A methionine, greasy and flexible, sat between two nearby leucines in a helical stretch rich in lysine and arginine. It belonged to our target, the NusA-like transcription termination signal-binding factor from Candidatus Diapherotrites.

The target's sequence was this: MKLDQSQIQLMNGLDKIANVMPRDCFVGDNSVVFLVHEEHMKKAIGKNGATIEKISKTLNKRVELFEYTKEPEKFFEKAFYRAKIEKVEIRETKNGKIALISADNTNKRIMLQNMGRLKKIKQLAKRNYEIGEVRIR

The binder, a miniprotein of 64 residues, started as this: SFIELLNLIKRMLAEGVITETQFDDRMEYALEGKDTAEDEEETEEFADDFIETLEMIREEALNQ

Computed backbone of the complex, before any changes:
Amino acid sequence: MKLDQSQIQLMNGLDKIANVMPRDCFVGDNSVVFLVHEEHMKKAIGKNGATIEKISKTLNKRVELFEYTKEPEKFFEKAFYRAKIEKVEIRETKNGKIALISADNTNKRIMLQNMGRLKKIKQLAKRNYEIGEVRIR
Amino acid sequence: SFIELLNLIKRMLAEGVITETQFDDRMEYALEGKDTAEDEEETEEFADDFIETLEMIREEALNQ
């Protein structure tokens, strides 16, 4: 129950400040992760990032915002916004779905250099798309 | 090879190129890649690919 109450508090905080109810949220080591529907992204960020900055100050934590899309392929493309992805392939296996993300060597380095963000992307993918593995190749 | 991958990750920690947290994360990713591979050939392809990426990261860090 402690995890559920923390989630409710985070959702209420985002809703109060940005008038956006996130699809998902959780607490990372030194950040809070919010997953919001694509139509709400601009509202959550605010003019020049003012709204997301206010949320960060109110929570006294760094905030990482991710965009929910109906198609998991677009979720990954947006989640790895600093990298140019060539292809996202979702493969069904015996152990569940696997996301295979293809990029050139420079962009693979960008995605694999920040393992903290990769772990959050994997967690969101598992929780919201039932994708149990993300492999960059 | 997969063993070469693990040794590279250990070397990067020893060289100070990555932190202990980064070491743990990379080891976890490597083990998950091995665990989800269908056979040894896929494990070796995964390992060689990850090694190539890690060498690029290592080289860039050492040049700073």

Every structure and binding effect here was computed, and none was measured. Each mutant was made from the best design so far, which I'll call the incumbent, and compared with it. Swaps were always in the binder, which at the outset had no reliable placement on the target.

We began with Thr53 to Lys, in the binder's third helix, with no trustworthy contacts to go on. Applied to the incumbent, the swap was predicted to disfavor binding. The mutant could not be placed reliably either, so no contact explained the result.

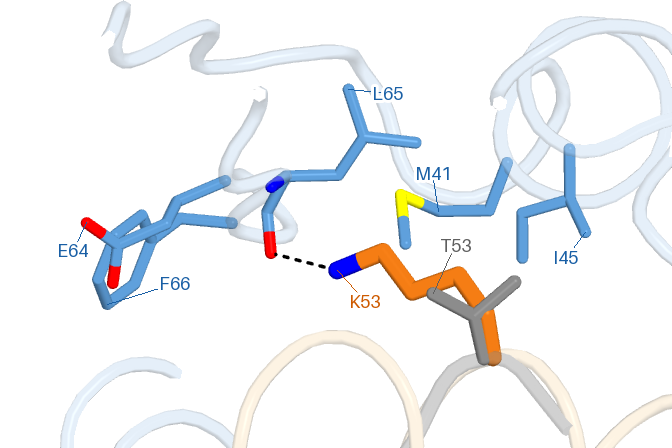
Thr53 to Lys, with the old binder laid onto the new pose, the old side chain gray, the new one orange, and target residues including Met41, Ile45 and Phe66 blue. Each close-up shows one of several predicted models, with close polar atoms joined by dashes; the text follows the consensus of the predictions, so the two can differ.

Next came Thr36 to Tyr, in the second helix, and Ile57 to Trp, in the third, again without established partners. Introducing both gave a predicted decline in binding. The pose remained uncertain, and neither aromatic could be singled out.

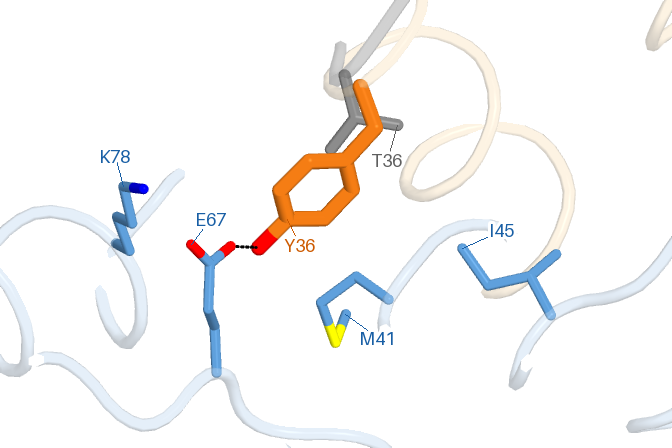
Thr36 to Tyr, with the old binder laid onto the new pose, beside target Met41, Ile45, Glu67 and Lys78.

Arg26 to Tyr changed another second-helix residue with no assignable contacts. In this mutant, predicted recognition of the target was greatly improved, and it became the incumbent. A definite pose emerged, with Tyr26 hydrogen-bonded to the backbone of target Leu112 and resting against Met115, our methionine. Tyrosine plausibly suited this spot by offering both a ring for packing and a hydroxyl for the backbone, while removing a positive charge near a basic surface.

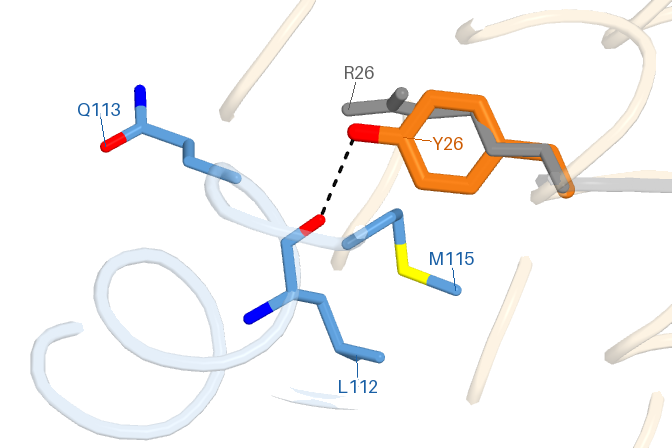
Arg26 to Tyr, with target Leu112, Gln113 and Met115.

One turn along was Tyr29 to Leu. This tyrosine lay against target Leu112, Met115 and Leu118 and hydrogen-bonded to the backbone of Ile136. Applied to the incumbent, the swap strongly disfavored modelled binding. The pose became uncertain, perhaps because leucine, although hydrophobic, lacked the reach and the hydroxyl.

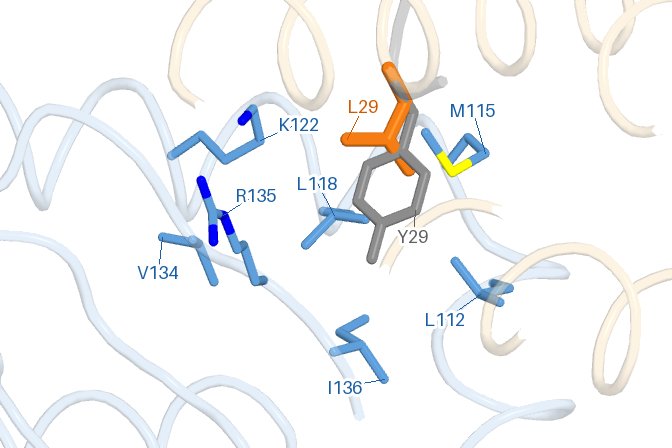
Tyr29 to Leu, with target residues including Leu112, Met115, Leu118 and Ile136.

Asp25 to Gln arrived with Phe50 to Trp. In the second helix, Asp25 touched target Met115 and Lys119, forming a salt bridge with the lysine; in the third, Phe50 met target Leu112. Introducing the pair brought a steep decline in predicted binding, and no dependable pose remained. Lost charge pairing or crowding by the larger ring could have been responsible.

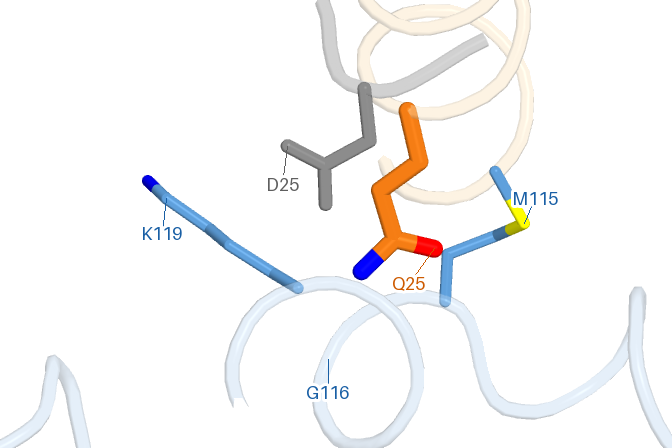
Asp25 to Gln, with target Met115, Gly116 and Lys119.

Glu32 to Arg reversed a charge on the second helix. The glutamate paired with target Lys122 but also sat near the like-charged Glu133. In this mutant, computed recognition was improved, and the swap was kept. Arg32 formed a salt bridge with target Glu133, so turning a repulsion into an attraction apparently outweighed giving up the lysine.

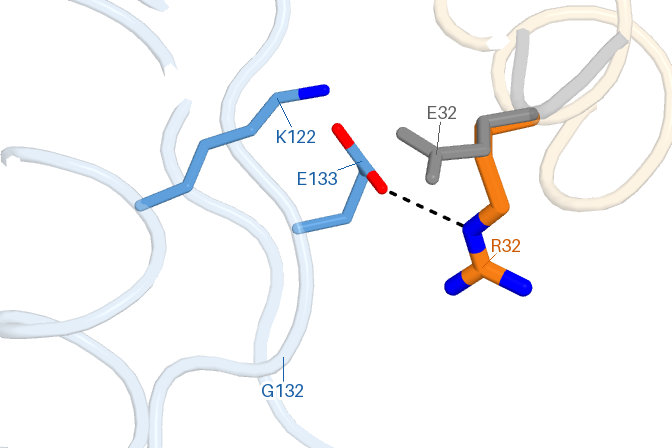
Glu32 to Arg, with target Lys122, Gly132 and Glu133.

Then came Glu42 to Asp and Ile57 to Asp, both in the third helix. Glu42 bridged to target Arg91 and Arg135, while Ile57 nestled against target Arg109, Leu112 and Gln113. Together, the swaps were predicted to disfavor binding heavily. The shorter Asp42 held only Arg135, while Asp57 paired with Arg109 and hydrogen-bonded to Gln113 but left Leu112. Elsewhere, binder Tyr26 and Thr36 lost their hydrogen bonds to target Leu112 and Arg135, and binder Asp25 its packing against Lys119. Either swap might have contributed.

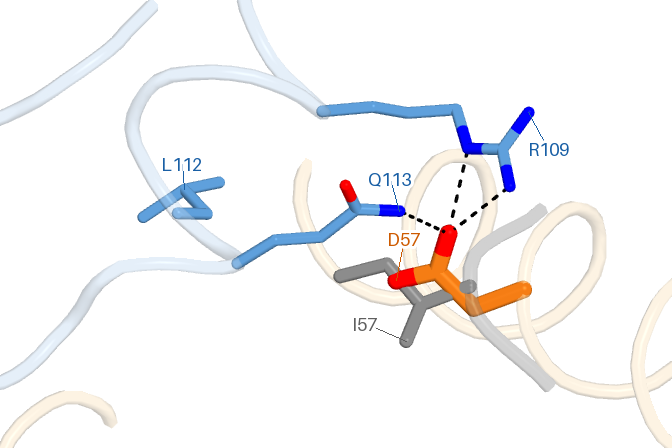
Ile57 to Asp in the double mutant, with target Arg109, Leu112 and Gln113.

What about Ile57 to Asp alone, replacing that same packing residue? Introducing it gave a large decline in predicted binding. The aspartate again gained its salt bridge and hydrogen bond, and again binder Tyr26 lost its backbone bond. New polar contacts seemingly could not repay the loss of hydrophobic cover over target Leu112.

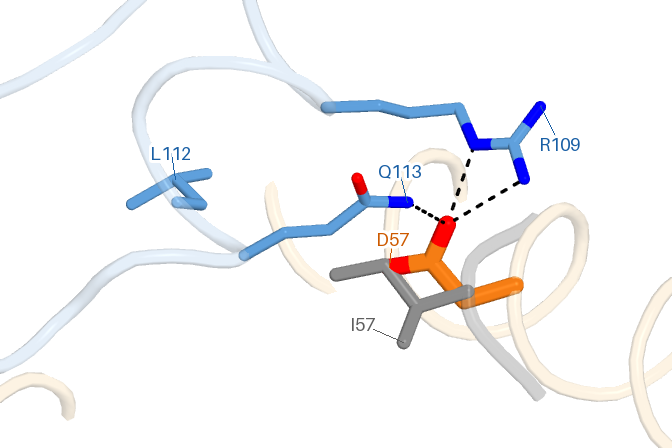
Ile57 to Asp alone, with target Arg109, Leu112 and Gln113.

Tyr29 to Phe was paired with Ala37 to Ser. The tyrosine held its hydrophobic patch and the backbone of target Ile136, while the alanine, in a loop, only grazed target Arg135. In this mutant, modelled recognition was far poorer than in the incumbent. Phe29 kept the patch and also lay against Arg135 and Ile136, but the backbone bond vanished, as did binder Thr36's bond to Arg135. Ser37 still made only glancing contact. The missing hydroxyl was a plausible cause, though it was not tested alone.

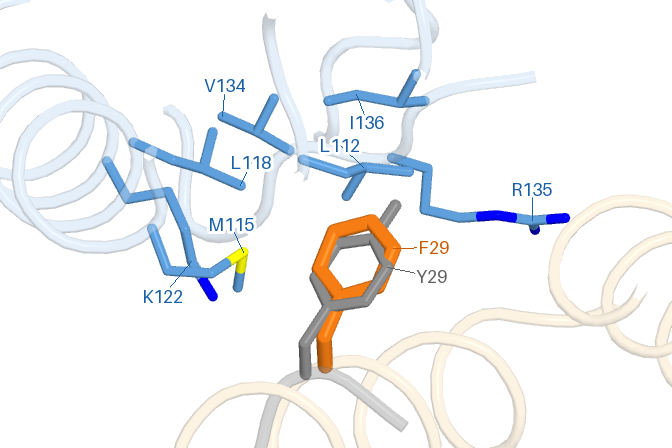
Tyr29 to Phe, with target residues including Leu112, Met115, Leu118, Arg135 and Ile136.

Leu31 to Arg came with Glu60 to Met. The leucine, in the second helix, had no lasting target contact; the glutamate, in the third, formed a salt bridge with target Arg109. Applied to the incumbent, the pair favored predicted binding, and both were carried forward. Arg31 found no steady partner, while Met60 lay along Arg109. An arginine's hydrocarbon stem can be a useful packing surface, but the credit could not be divided between these swaps.

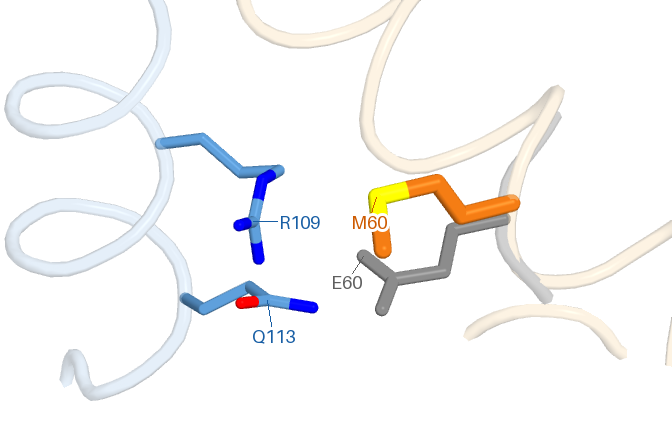
Glu60 to Met, with target Arg109 and Gln113.

Asp49 to Ser and Thr53 to Ile sat a turn apart on the third helix. Asp49 paired with target Lys108, and Thr53 touched target Arg109 and Leu112. Introducing both produced a sharp decline in computed binding. The binder could no longer be placed with confidence; removing the salt bridge, adding bulk, or both may have unsettled it.

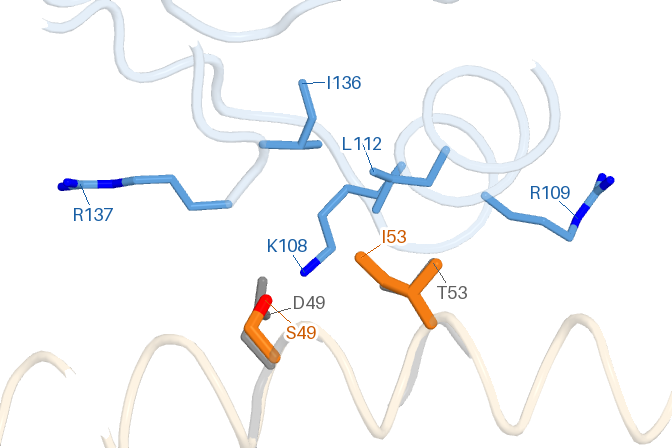
Asp49 to Ser and Thr53 to Ile, laid onto the earlier design's pose, with target residues including Lys108, Arg109 and Leu112.

Back on the second helix came Tyr26 to Met and Arg32 to His. Tyr26 held target Met115 and the Leu112 backbone, and Arg32 paired with target Glu133. In this mutant, predicted recognition was much poorer. Met26 still touched Met115, now joined by binder Phe50, but made no backbone bond. His32 stayed against Glu133 and hydrogen-bonded to target Lys122, without the salt bridge. Either missing polar link could have mattered.

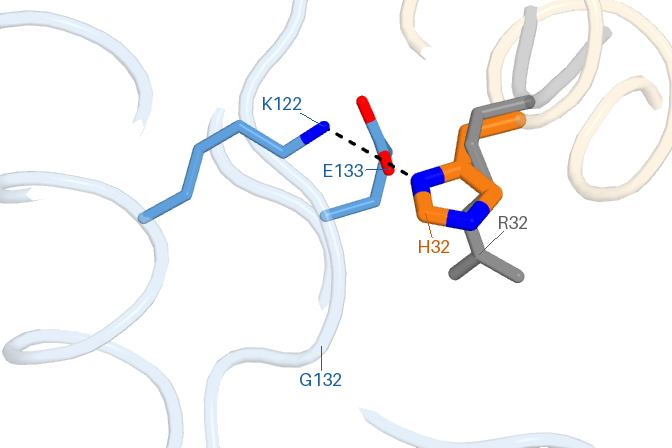
Arg32 to His, with target Lys122, Gly132 and Glu133.

Tyr26 to His changed only that tyrosine, with the same two target partners. Applied to the incumbent, it strongly disfavored modelled binding. His26 kept contact with target Met115, which binder Phe50 again reached, but the bond to Leu112 was gone. The shorter ring probably could not reach the backbone, suggesting that packing alone was insufficient here.

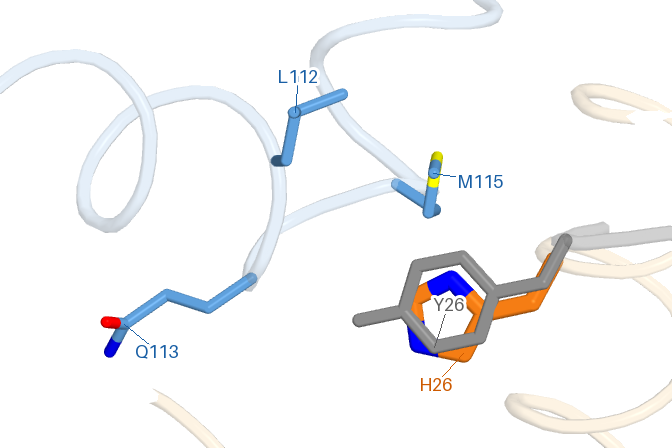
Tyr26 to His, with target Leu112, Gln113 and Met115.

Ser1 to Gly accompanied Thr53 to Ile. The serine, at the binder's tip, had no regular partner, while the threonine met target Arg109 and Leu112. Introducing them gave a decline in predicted binding. Ile53 kept those contacts and added target Asn105 and Lys108, and Gly1 remained unengaged, so the contacts did not explain the decline.

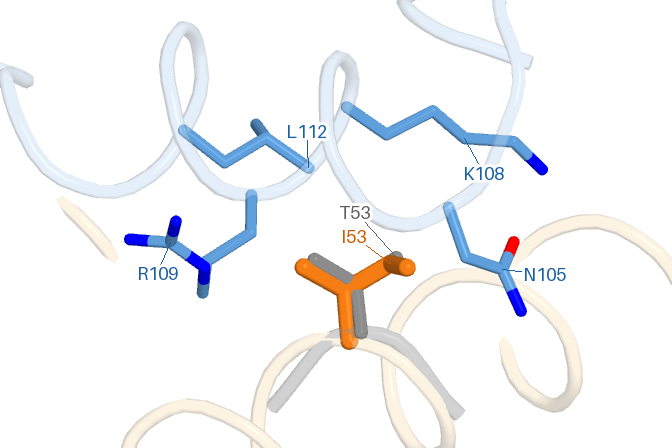
Thr53 to Ile, with target Asn105, Lys108, Arg109 and Leu112.

Asp25 to Phe replaced the acid that touched target Met115 and paired with Lys119. In this mutant, computed recognition fell far below the incumbent's. Phe25 spread across target Met115, Leu118 and Lys119 with no salt bridge. Meanwhile, both binder tyrosines lost Met115, and Tyr29 also lost Leu118. The new ring seemed to compete with its own neighbors for the patch.

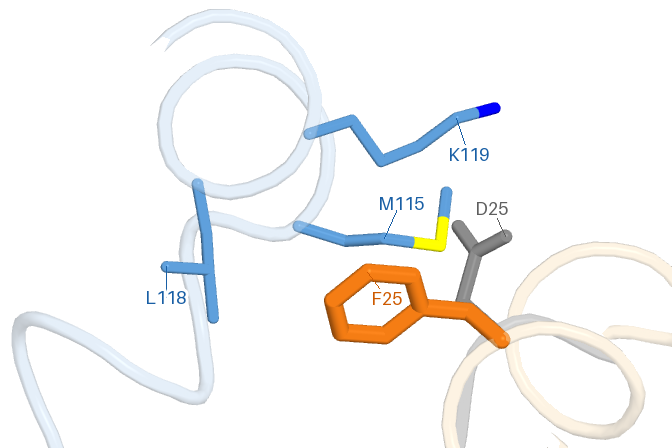
Asp25 to Phe, with target Met115, Leu118 and Lys119.

Glu20 to Gln neutralized a second-helix residue with no persistent target contact. Applied to the incumbent, it was predicted to be roughly binding-neutral, and it was not kept. Binder Thr53 picked up contact with target Lys108, but Gln20 stayed clear of the interface, which probably explained the indifference.

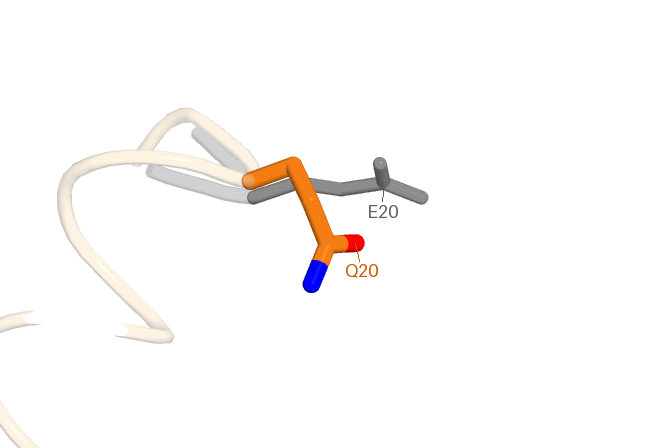
Glu20 to Gln, with no target residue near enough to draw.

Asp39 to Ser, at a loop position without a steady partner, was combined with Thr53 to Ile, against target Arg109 and Leu112. Introducing these brought a large decline in predicted binding. No reliable pose survived to explain it. Every mutant carrying Ile53 had fared worse, which cast suspicion on that swap, although it never appeared alone.

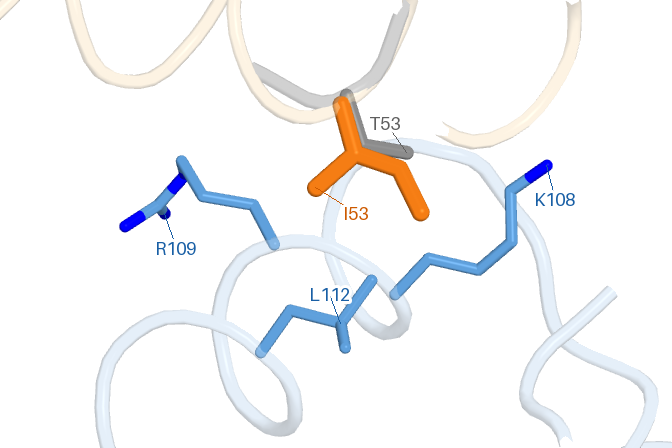
Thr53 to Ile, laid onto the earlier design's pose, with target Lys108, Arg109 and Leu112.

The overall best design therefore carried Arg26 to Tyr, Leu31 to Arg, Glu32 to Arg and Glu60 to Met. It had a confidently modelled interface and was predicted to bind far better than the start.

Its sequence was this: SFIELLNLIKRMLAEGVITETQFDDYMEYARRGKDTAEDEEETEEFADDFIETLEMIREMALNQ

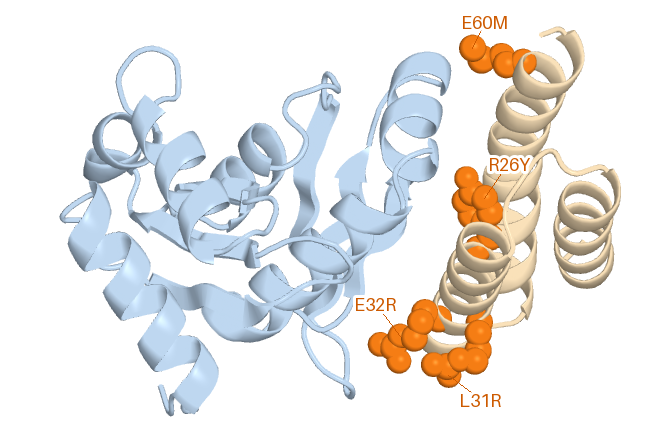
The whole final complex, with the target pale blue, the binder pale orange, and side chains that differ from the start as orange spheres.

So what did this target want? Above all, the predictions favored tyrosines at binder positions 26 and 29, with rings against target Met115 and hydrogen bonds to the backbone of Leu112 and Ile136. On the binder's third helix, they favored a face of Phe50, Thr53, Met56, Ile57 and Met60, largely hydrophobic, which between them covered target Leu112 and Arg109.

Around that core, the favored design matched charges: binder Asp25 with target Lys119, Arg32 with target Glu133, Glu42 with target Arg91 and Arg135, and Asp49 with target Lys108, although only the first two positions were probed by single swaps. The predictions argued against replacing either tyrosine, putting a bulky ring at 25 or an acid at 57, and, more tentatively, enlarging Thr53. Extra contacts were no bargain when they cost the tyrosines their hold.